Researcher: How can a binder cover exposed hydrophobic side chains while accommodating the charges around them? That is the problem at this helical site on a J domain-containing protein from Malvaceae, where the binder is a 94-residue minibinder.

The target sequence, possibly a single domain, is: MDGNSSEAERWLSIAEKLLASRDLHGTRTFALRARESAPILADQILAITDTLLTAQANPQDWYGILQLDPLTQSMEVVASQYRKLALLLDPRKNRLTFADQAFRIVSEAWNVLSTGSSAAEGDAILIYANAAERNPTASYSIAICEEKP

The starting binder is: STIPEQVRSLADEIAFLLDYLEQLVDQYQALVEAGNPAQAAEKAQVKTNTETTIDIFRDLHADLKAYGTPLAEEKAAKLLARFDYLKSRFDALN

This is the structural model for those sequences.
Amino acid sequence: MDGNSSEAERWLSIAEKLLASRDLHGTRTFALRARESAPILADQILAITDTLLTAQANPQDWYGILQLDPLTQSMEVVASQYRKLALLLDPRKNRLTFADQAFRIVSEAWNVLSTGSSAAEGDAILIYANAAERNPTASYSIAICEEKP
Amino acid sequence: STIPEQVRSLADEIAFLLDYLEQLVDQYQALVEAGNPAQAAEKAQVKTNTETTIDIFRDLHADLKAYGTPLAEEKAAKLLARFDYLKSRFDALN
């Protein structure tokens, strides 16, 4: 509907101005108002704000950075969410303020979770994640082969 | 959509922006009253957010008045009165 699209464009314009001034909470507020009518641009903005807000609260909340339930154990779900966020944040397509920073944060979360994860091995996932942080090169040969493409 | 529907839609958006502006002024007031040096960066950021939102209000209010209809003028005047109160509160904190 053209009237709803024009309204959404105004919400998104407000959100972009607030983002440029570093108002992440305000940005989120207005992007959410536009989401039903203009989901693509709204989701690009929300990917930035939610990534940055989550990382500010806890920089190592890998599941939260990917907007996943912390009890998520399926690597297919993790990979799917990472791909969704990476596409929204891709700096070649997303020219919004902080898109590149959010993209790096999401990519780090994926790198950590993908090097030590198995849905069947919750304790092993935690152990591998800690090993990867302490010694990143040690995680390259982790024998959870089913998680490879 | 009709002109009256466009006017009501924009006025509702400005009212929502003023709800957000009020939250910012409330946050800024709390930070000023606390006087906590550890919150100096947060206070500065909330001040910037408030100033940005004020600028956005002025642009949208001008767009509303540009419709030139009696409905637009009535809604713009009510929104401006609410804005002027919030702006006065903000200015008094600086």

Modeller: Every structure and outcome here is a computational prediction, with no assay behind it. The binder's first two helices face the target's Trp11, Ile14, Leu18 and Phe30, which are bordered by Glu7, Arg10, Lys17 and Asp23. Each trial mutates the incumbent, the best design so far, and is compared with it.

Researcher: Take S9Y/L17M/I56Y. Binder Ser9 hydrogen-bonds to target Arg10, Leu17 rests on target Phe30, and Ile56 lies against target Ile14, Lys17 and Leu18. Does this help, hurt or make no difference?

Modeller: It is predicted to hurt badly. No reliable binding arrangement emerges, so there are no new contacts to read. Added bulk may crowd the interface, but this trial cannot single out a mutation.

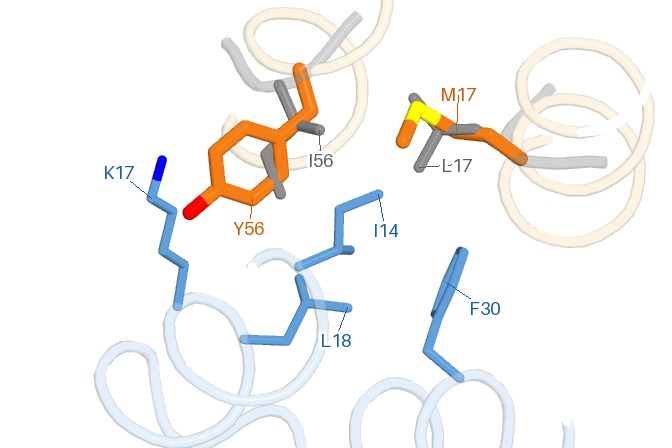
Binder mutations I56Y and L17M near target Ile14, Lys17, Leu18 and Phe30, with old side chains gray, new ones orange and target residues blue. These views use one predicted model apiece and draw its polar contacts as dashes; the text follows the consensus of the predictions, so the two can differ.

Researcher: Does I56Y alone, on that same patch, make a better binder?

Modeller: No, a far worse one in the prediction, again without a dependable pose. This mutation suffices for the loss, probably because tyrosine's ring cannot fit where isoleucine sits. The starting design remains the incumbent.

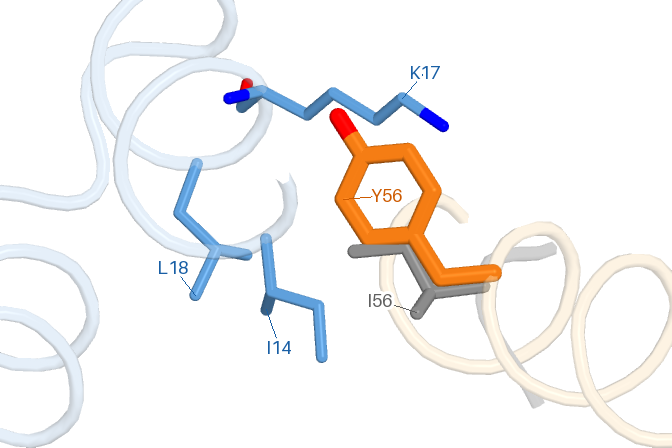
Binder mutation I56Y beside target Ile14, Lys17 and Leu18.

Researcher: Binder Glu13 touches target Glu7, Arg10 and Trp11, forming a salt bridge with the arginine but lying near the glutamate's like charge. Would you expect E13L to destabilise the complex?

Modeller: No, the complex is predicted to be stabilised, and this becomes the incumbent. Leu13 packs against target Arg10, Trp11, Ile14 and Phe30. Elsewhere, binder Asp63 gains a salt bridge to Arg10 and Tyr20 leans on target Asp23, while binder Ser9 and Asn49 lose hydrogen bonds. Removing a negative charge from beside Glu7 and these hydrophobic residues plausibly outweighs the losses.

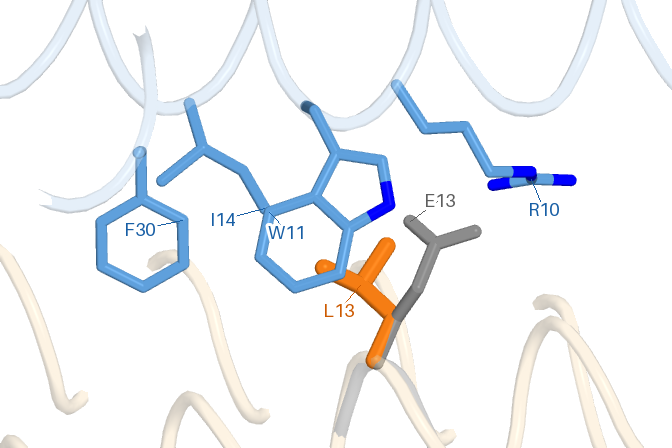
Binder mutation E13L with target Arg10, Trp11, Ile14 and Phe30, the earlier binder overlaid on the variant's pose.

Researcher: Binder Glu73, on the third helix, has no lasting contact with the target. Which way does affinity move with E73R?

Modeller: Predicted affinity stays about level. Arg73 makes no lasting contact either, so the charge reversal seems too remote to matter. The mutation is not kept.

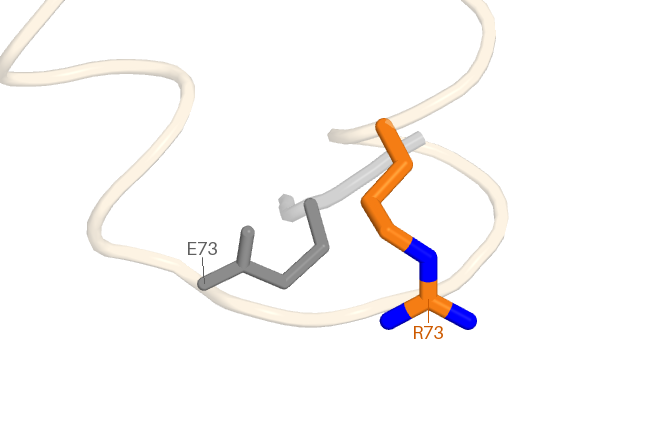
Binder mutation E73R, with no target residue near enough to draw.

Researcher: Rate L13Q/T50V/Y85D. Binder Leu13 meets target Arg10, Trp11, Ile14 and Phe30, while Thr50 and Tyr85 have no steady partners on the target.

Modeller: It is predicted to help, and all three mutations enter the incumbent. Gln13 lies against target Glu7, Arg10 and Trp11, hydrogen-bonding to Arg10 and the Glu7 backbone. Binder Asp63 loses its salt bridge, and Tyr20 its packing on target Asp23. A neutral amide plausibly offers polar bonds without glutamate's repulsion. Val50 and Asp85 make no steady target contact but could act through the fold, so the credit cannot be assigned.

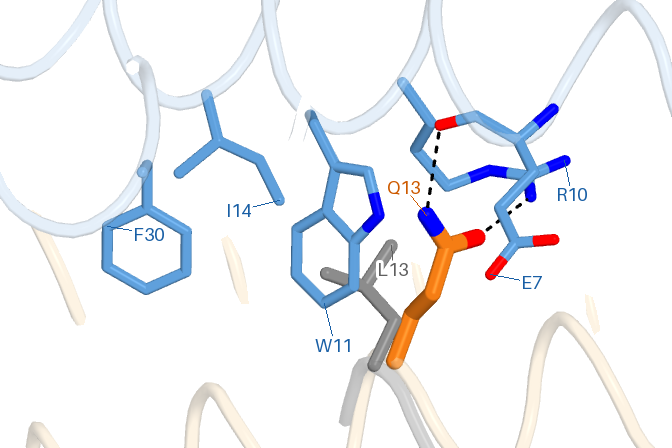
Binder mutation L13Q with target Glu7, Arg10, Trp11, Ile14 and Phe30.

Researcher: Binder Asn49 sits against target Asp23. Does N49A improve the binder?

Modeller: No, predicted binding is much the same, and the incumbent stays. Ala49 still touches Asp23, though binder Gln45 loses its hydrogen bond to the target's Ser21 backbone. Neither that bond nor the asparagine's amide appears essential.

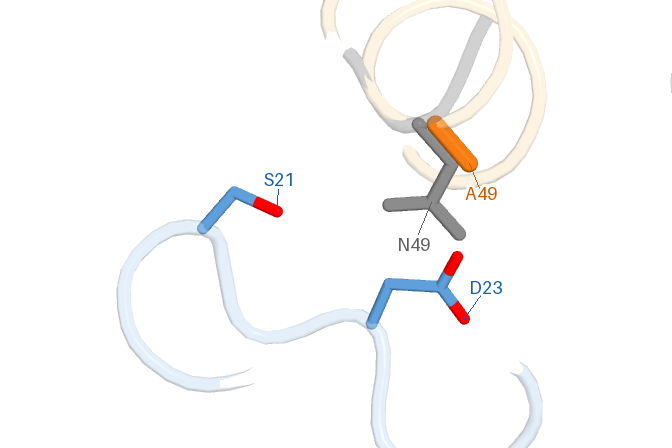
Binder mutation N49A near target Ser21 and Asp23.

Researcher: Binder Leu10 rests against target Arg10. Would L10Y destabilise the complex?

Modeller: No, modelled stability is roughly unchanged. Tyr10 lies against the same arginine, suggesting room for a ring but nothing extra to gain. Leucine stays.

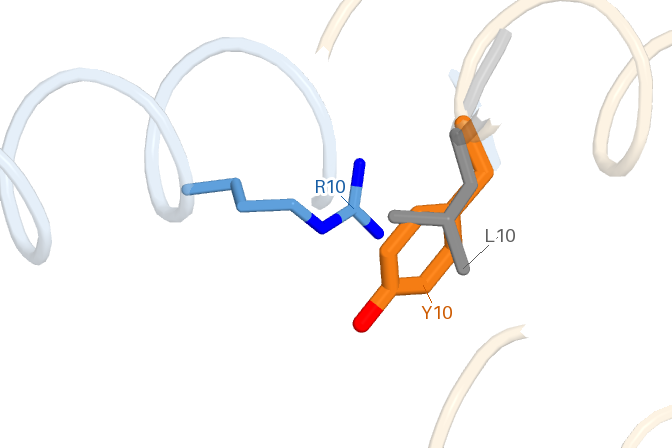
Binder mutation L10Y beside target Arg10.

Researcher: Where does affinity go with I56G, which removes the binder side chain covering target Ile14, Lys17 and Leu18?

Modeller: Downward, by the prediction. Gly56 only grazes Ile14 and Lys17. Binder Ser9, Leu17 and Thr52 pick up contacts with target Glu7, Ile14 and Lys17, respectively, without making up the loss. Glycine probably leaves a gap and may loosen the helix. Taken with the tyrosine result, this suggests that position 56 needs a medium-sized hydrophobic residue.

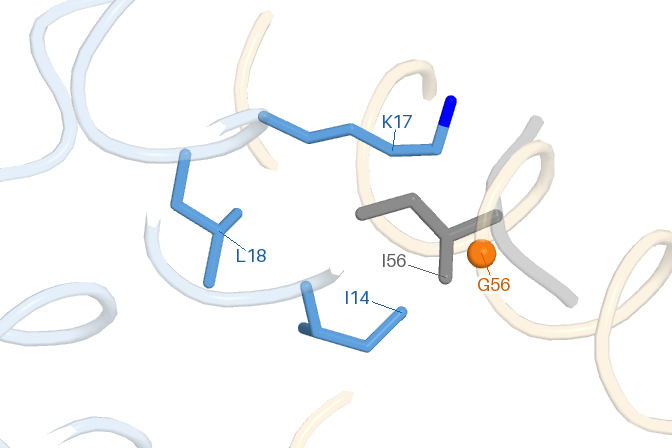
Binder mutation I56G with target Ile14, Lys17 and Leu18.

Researcher: Rate S9M/Y20H/T52D. Binder Ser9 brushes target Glu7. Tyr20 packs against target Gly26 and Phe30 and hydrogen-bonds to Asp23 and the Gly26 backbone. Thr52 touches and hydrogen-bonds to target Ser21.

Modeller: About neutral in the prediction, so the incumbent holds. Met9 reaches target Gly3 and Glu7, His20 meets Leu18 and Phe30 while keeping the Asp23 bond, and Asp52 keeps the Ser21 bond. Binder Asn49 also bonds to Ser21, while Ile56 slips off target Ile14. Histidine may preserve tyrosine's role as a hydrogen-bonding ring, although gains and losses could be cancelling.

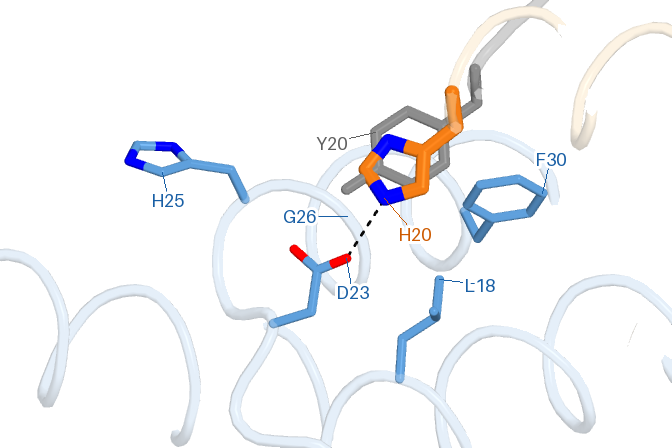
Binder mutation Y20H with target Leu18, Asp23, His25, Gly26 and Phe30.

Researcher: Does S9R/Y20Q/T52Q, replacing those same residues facing target Glu7, Phe30 and Ser21, give a better binder?

Modeller: No, the predicted binder is far worse, and it sits elsewhere. Arg9 meets target Asp100, Gln52 meets Ala79, and Gln20 touches Asn111 while hydrogen-bonding to Trp110 and the Ser107 backbone. Losing the ring at position 20 may undermine the original pose, but either companion mutation could contribute.

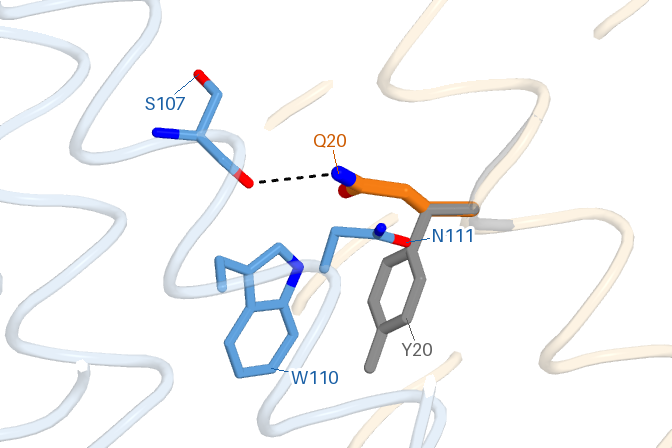
Binder mutation Y20Q with target Ser107, Trp110 and Asn111, the earlier binder overlaid on the variant's pose.

Researcher: Would you expect S1T/L17E/L60K to destabilise the complex? Binder Ser1 skims target Asp2 and Gly3, Leu17 contacts target Phe30, and Leu60 contacts target Arg10 and Ile14.

Modeller: Yes, severe destabilisation is predicted, with no trustworthy pose. Two hydrophobic contacts become charges, which are costly to bury, and Lys60 could also repel target Arg10. That is a likely explanation, though no mutation is isolated.

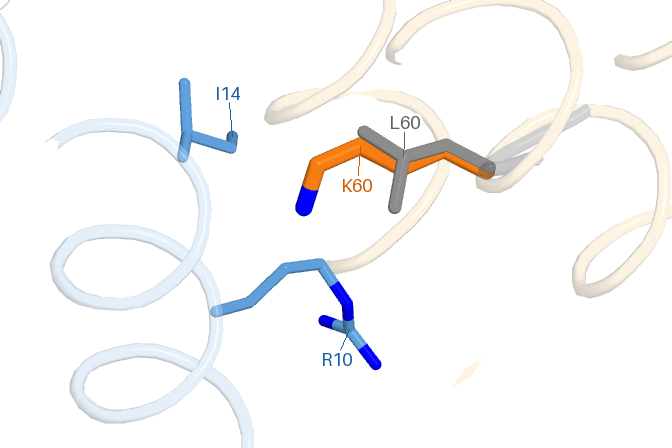
Binder mutation L60K near target Arg10 and Ile14, the variant overlaid on the earlier design's pose.

Researcher: Which direction does affinity take with S1P/Q13M/L17Y? Binder Ser1 skims the target's amino terminus, Gln13 bonds to target Glu7 and Arg10, and Leu17 rests on target Phe30.

Modeller: Predicted affinity falls sharply. Pro1 has no steady contact, Met13 touches target Glu7, Arg10 and Trp11 without hydrogen bonds, and Tyr17 meets Ile14 and Phe30. Binder Ser9 and Asp63 gain polar contacts, but Ile56 loses target Ile14. Crowding by tyrosine and the missing glutamine bonds may both matter, though the contacts do not fully explain so large a drop.

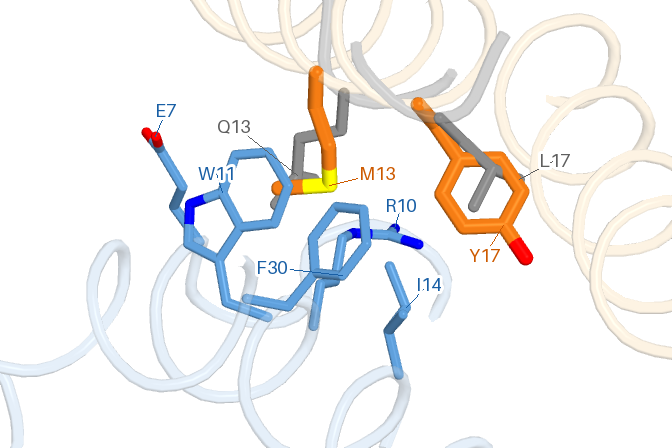
Binder mutations Q13M and L17Y with target Glu7, Arg10, Trp11, Ile14 and Phe30.

Researcher: Rate Q13N, which shortens the binder side chain that bonds to target Arg10 and the Glu7 backbone.

Modeller: It is predicted to hurt. Asn13 still touches target Arg10 and Trp11 but makes neither hydrogen bond. With one methylene fewer, the amide probably cannot reach its partners, and it lacks leucine's hydrophobic surface to compensate. Glutamine stays.

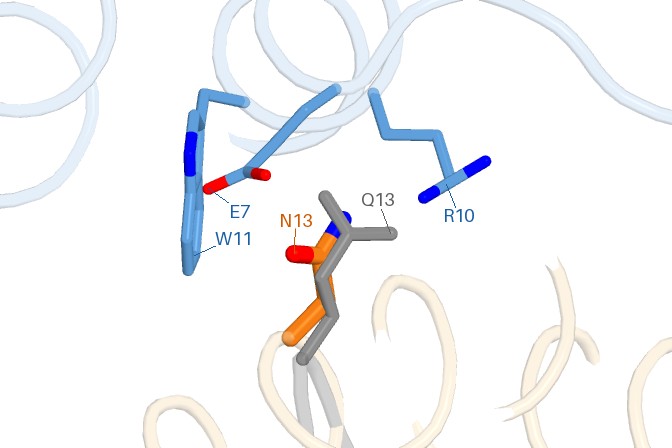
Binder mutation Q13N with target Glu7, Arg10 and Trp11.

Researcher: Does S9T/Q45L/N49V improve the binder? Its Ser9 brushes target Glu7, Gln45 bonds to the target's Ser21 backbone, and Asn49 touches target Asp23.

Modeller: No, it is predicted to be about the same and is not adopted. Thr9 packs against target Glu7, Leu45 against Arg22, and Val49 against Asp23. These peripheral positions seem to accept either polar or nonpolar contact.

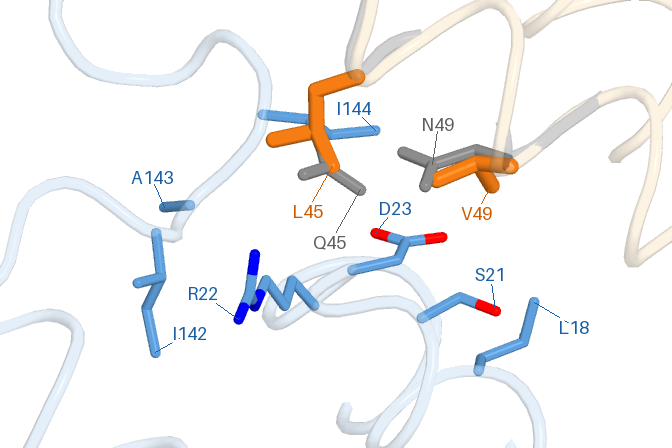
Binder mutations Q45L and N49V with target Leu18, Ser21, Arg22, Asp23 and residues 142–144, the earlier binder overlaid on the variant's pose.

Researcher: Would Q13L/F16E/Y20T destabilise the complex? Binder Gln13 bonds to target Glu7 and Arg10, Phe16 nestles among target Trp11, Thr29, Phe30 and Arg33, and Tyr20 spans target Asp23, Gly26 and Phe30.

Modeller: Yes, the modelled complex is less stable, and the binder relocates. Leu13 meets target Pro91, Phe103 and Arg104, Glu16 forms a salt bridge with Arg104, and Thr20 bonds to Asn111. Leucine at 13 was compatible with the original site earlier, so suspicion falls on losing the two aromatic rings, whose effects cannot be separated here.

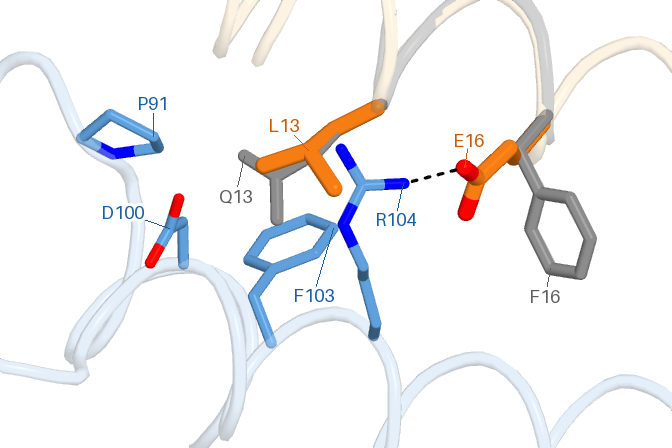
Binder mutations Q13L and F16E with target Pro91, Asp100, Phe103 and Arg104, the earlier binder overlaid on the variant's pose.

Researcher: Where does affinity move with Y20I, replacing the binder residue that covers target Gly26 and Phe30 and bonds to Asp23 and the Gly26 backbone?

Modeller: Steeply downward in the prediction, with no credible pose. Isoleucine offers neither a flat ring nor a side-chain hydrogen bond, so hydrophobicity alone seems insufficient. That fits the histidine variant holding level while the glutamine and threonine variants declined.

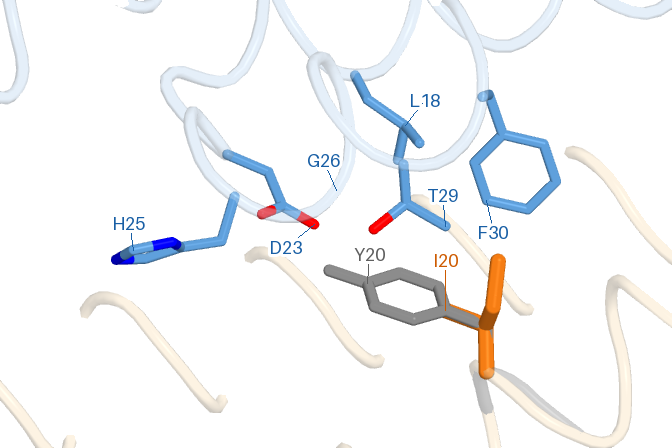
Binder mutation Y20I with target Leu18, Asp23, His25, Gly26, Thr29 and Phe30, the variant overlaid on the earlier design's pose.

Researcher: Which design comes out best overall?

Modeller: The one carrying E13Q/T50V/Y85D relative to the start. Its predicted binding is far better, and its interface is modelled with confidence.

Its sequence is: STIPEQVRSLADQIAFLLDYLEQLVDQYQALVEAGNPAQAAEKAQVKTNVETTIDIFRDLHADLKAYGTPLAEEKAAKLLARFDDLKSRFDALN

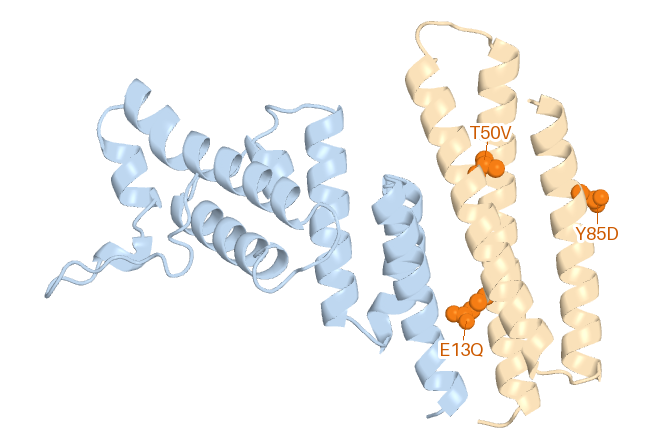
The whole final complex, with the target pale blue, the binder pale orange and side chains that differ from the start as orange spheres.

Researcher: What does this target want from a binder?

Modeller: The predictions favor a fitted hydrophobic centre flanked by hydrogen bonds. Binder position 20 wants a ring that can bond to target Asp23 while covering Phe30, and position 56 wants isoleucine's moderate bulk against target Ile14, Lys17 and Leu18. Position 13 does best uncharged, with glutamine reaching target Glu7 and Arg10 in the best design and leucine also improving on glutamate. Binder Phe16, Leu17 and Leu60 complete the hydrophobic face, though they were only mutated in combinations. Binder positions 10, 45 and 49 look tolerant.

The predictions argue against glutamate or asparagine at binder position 13, tyrosine or glycine at 56, isoleucine at 20 and, less certainly, charges at 16, 17 or 60.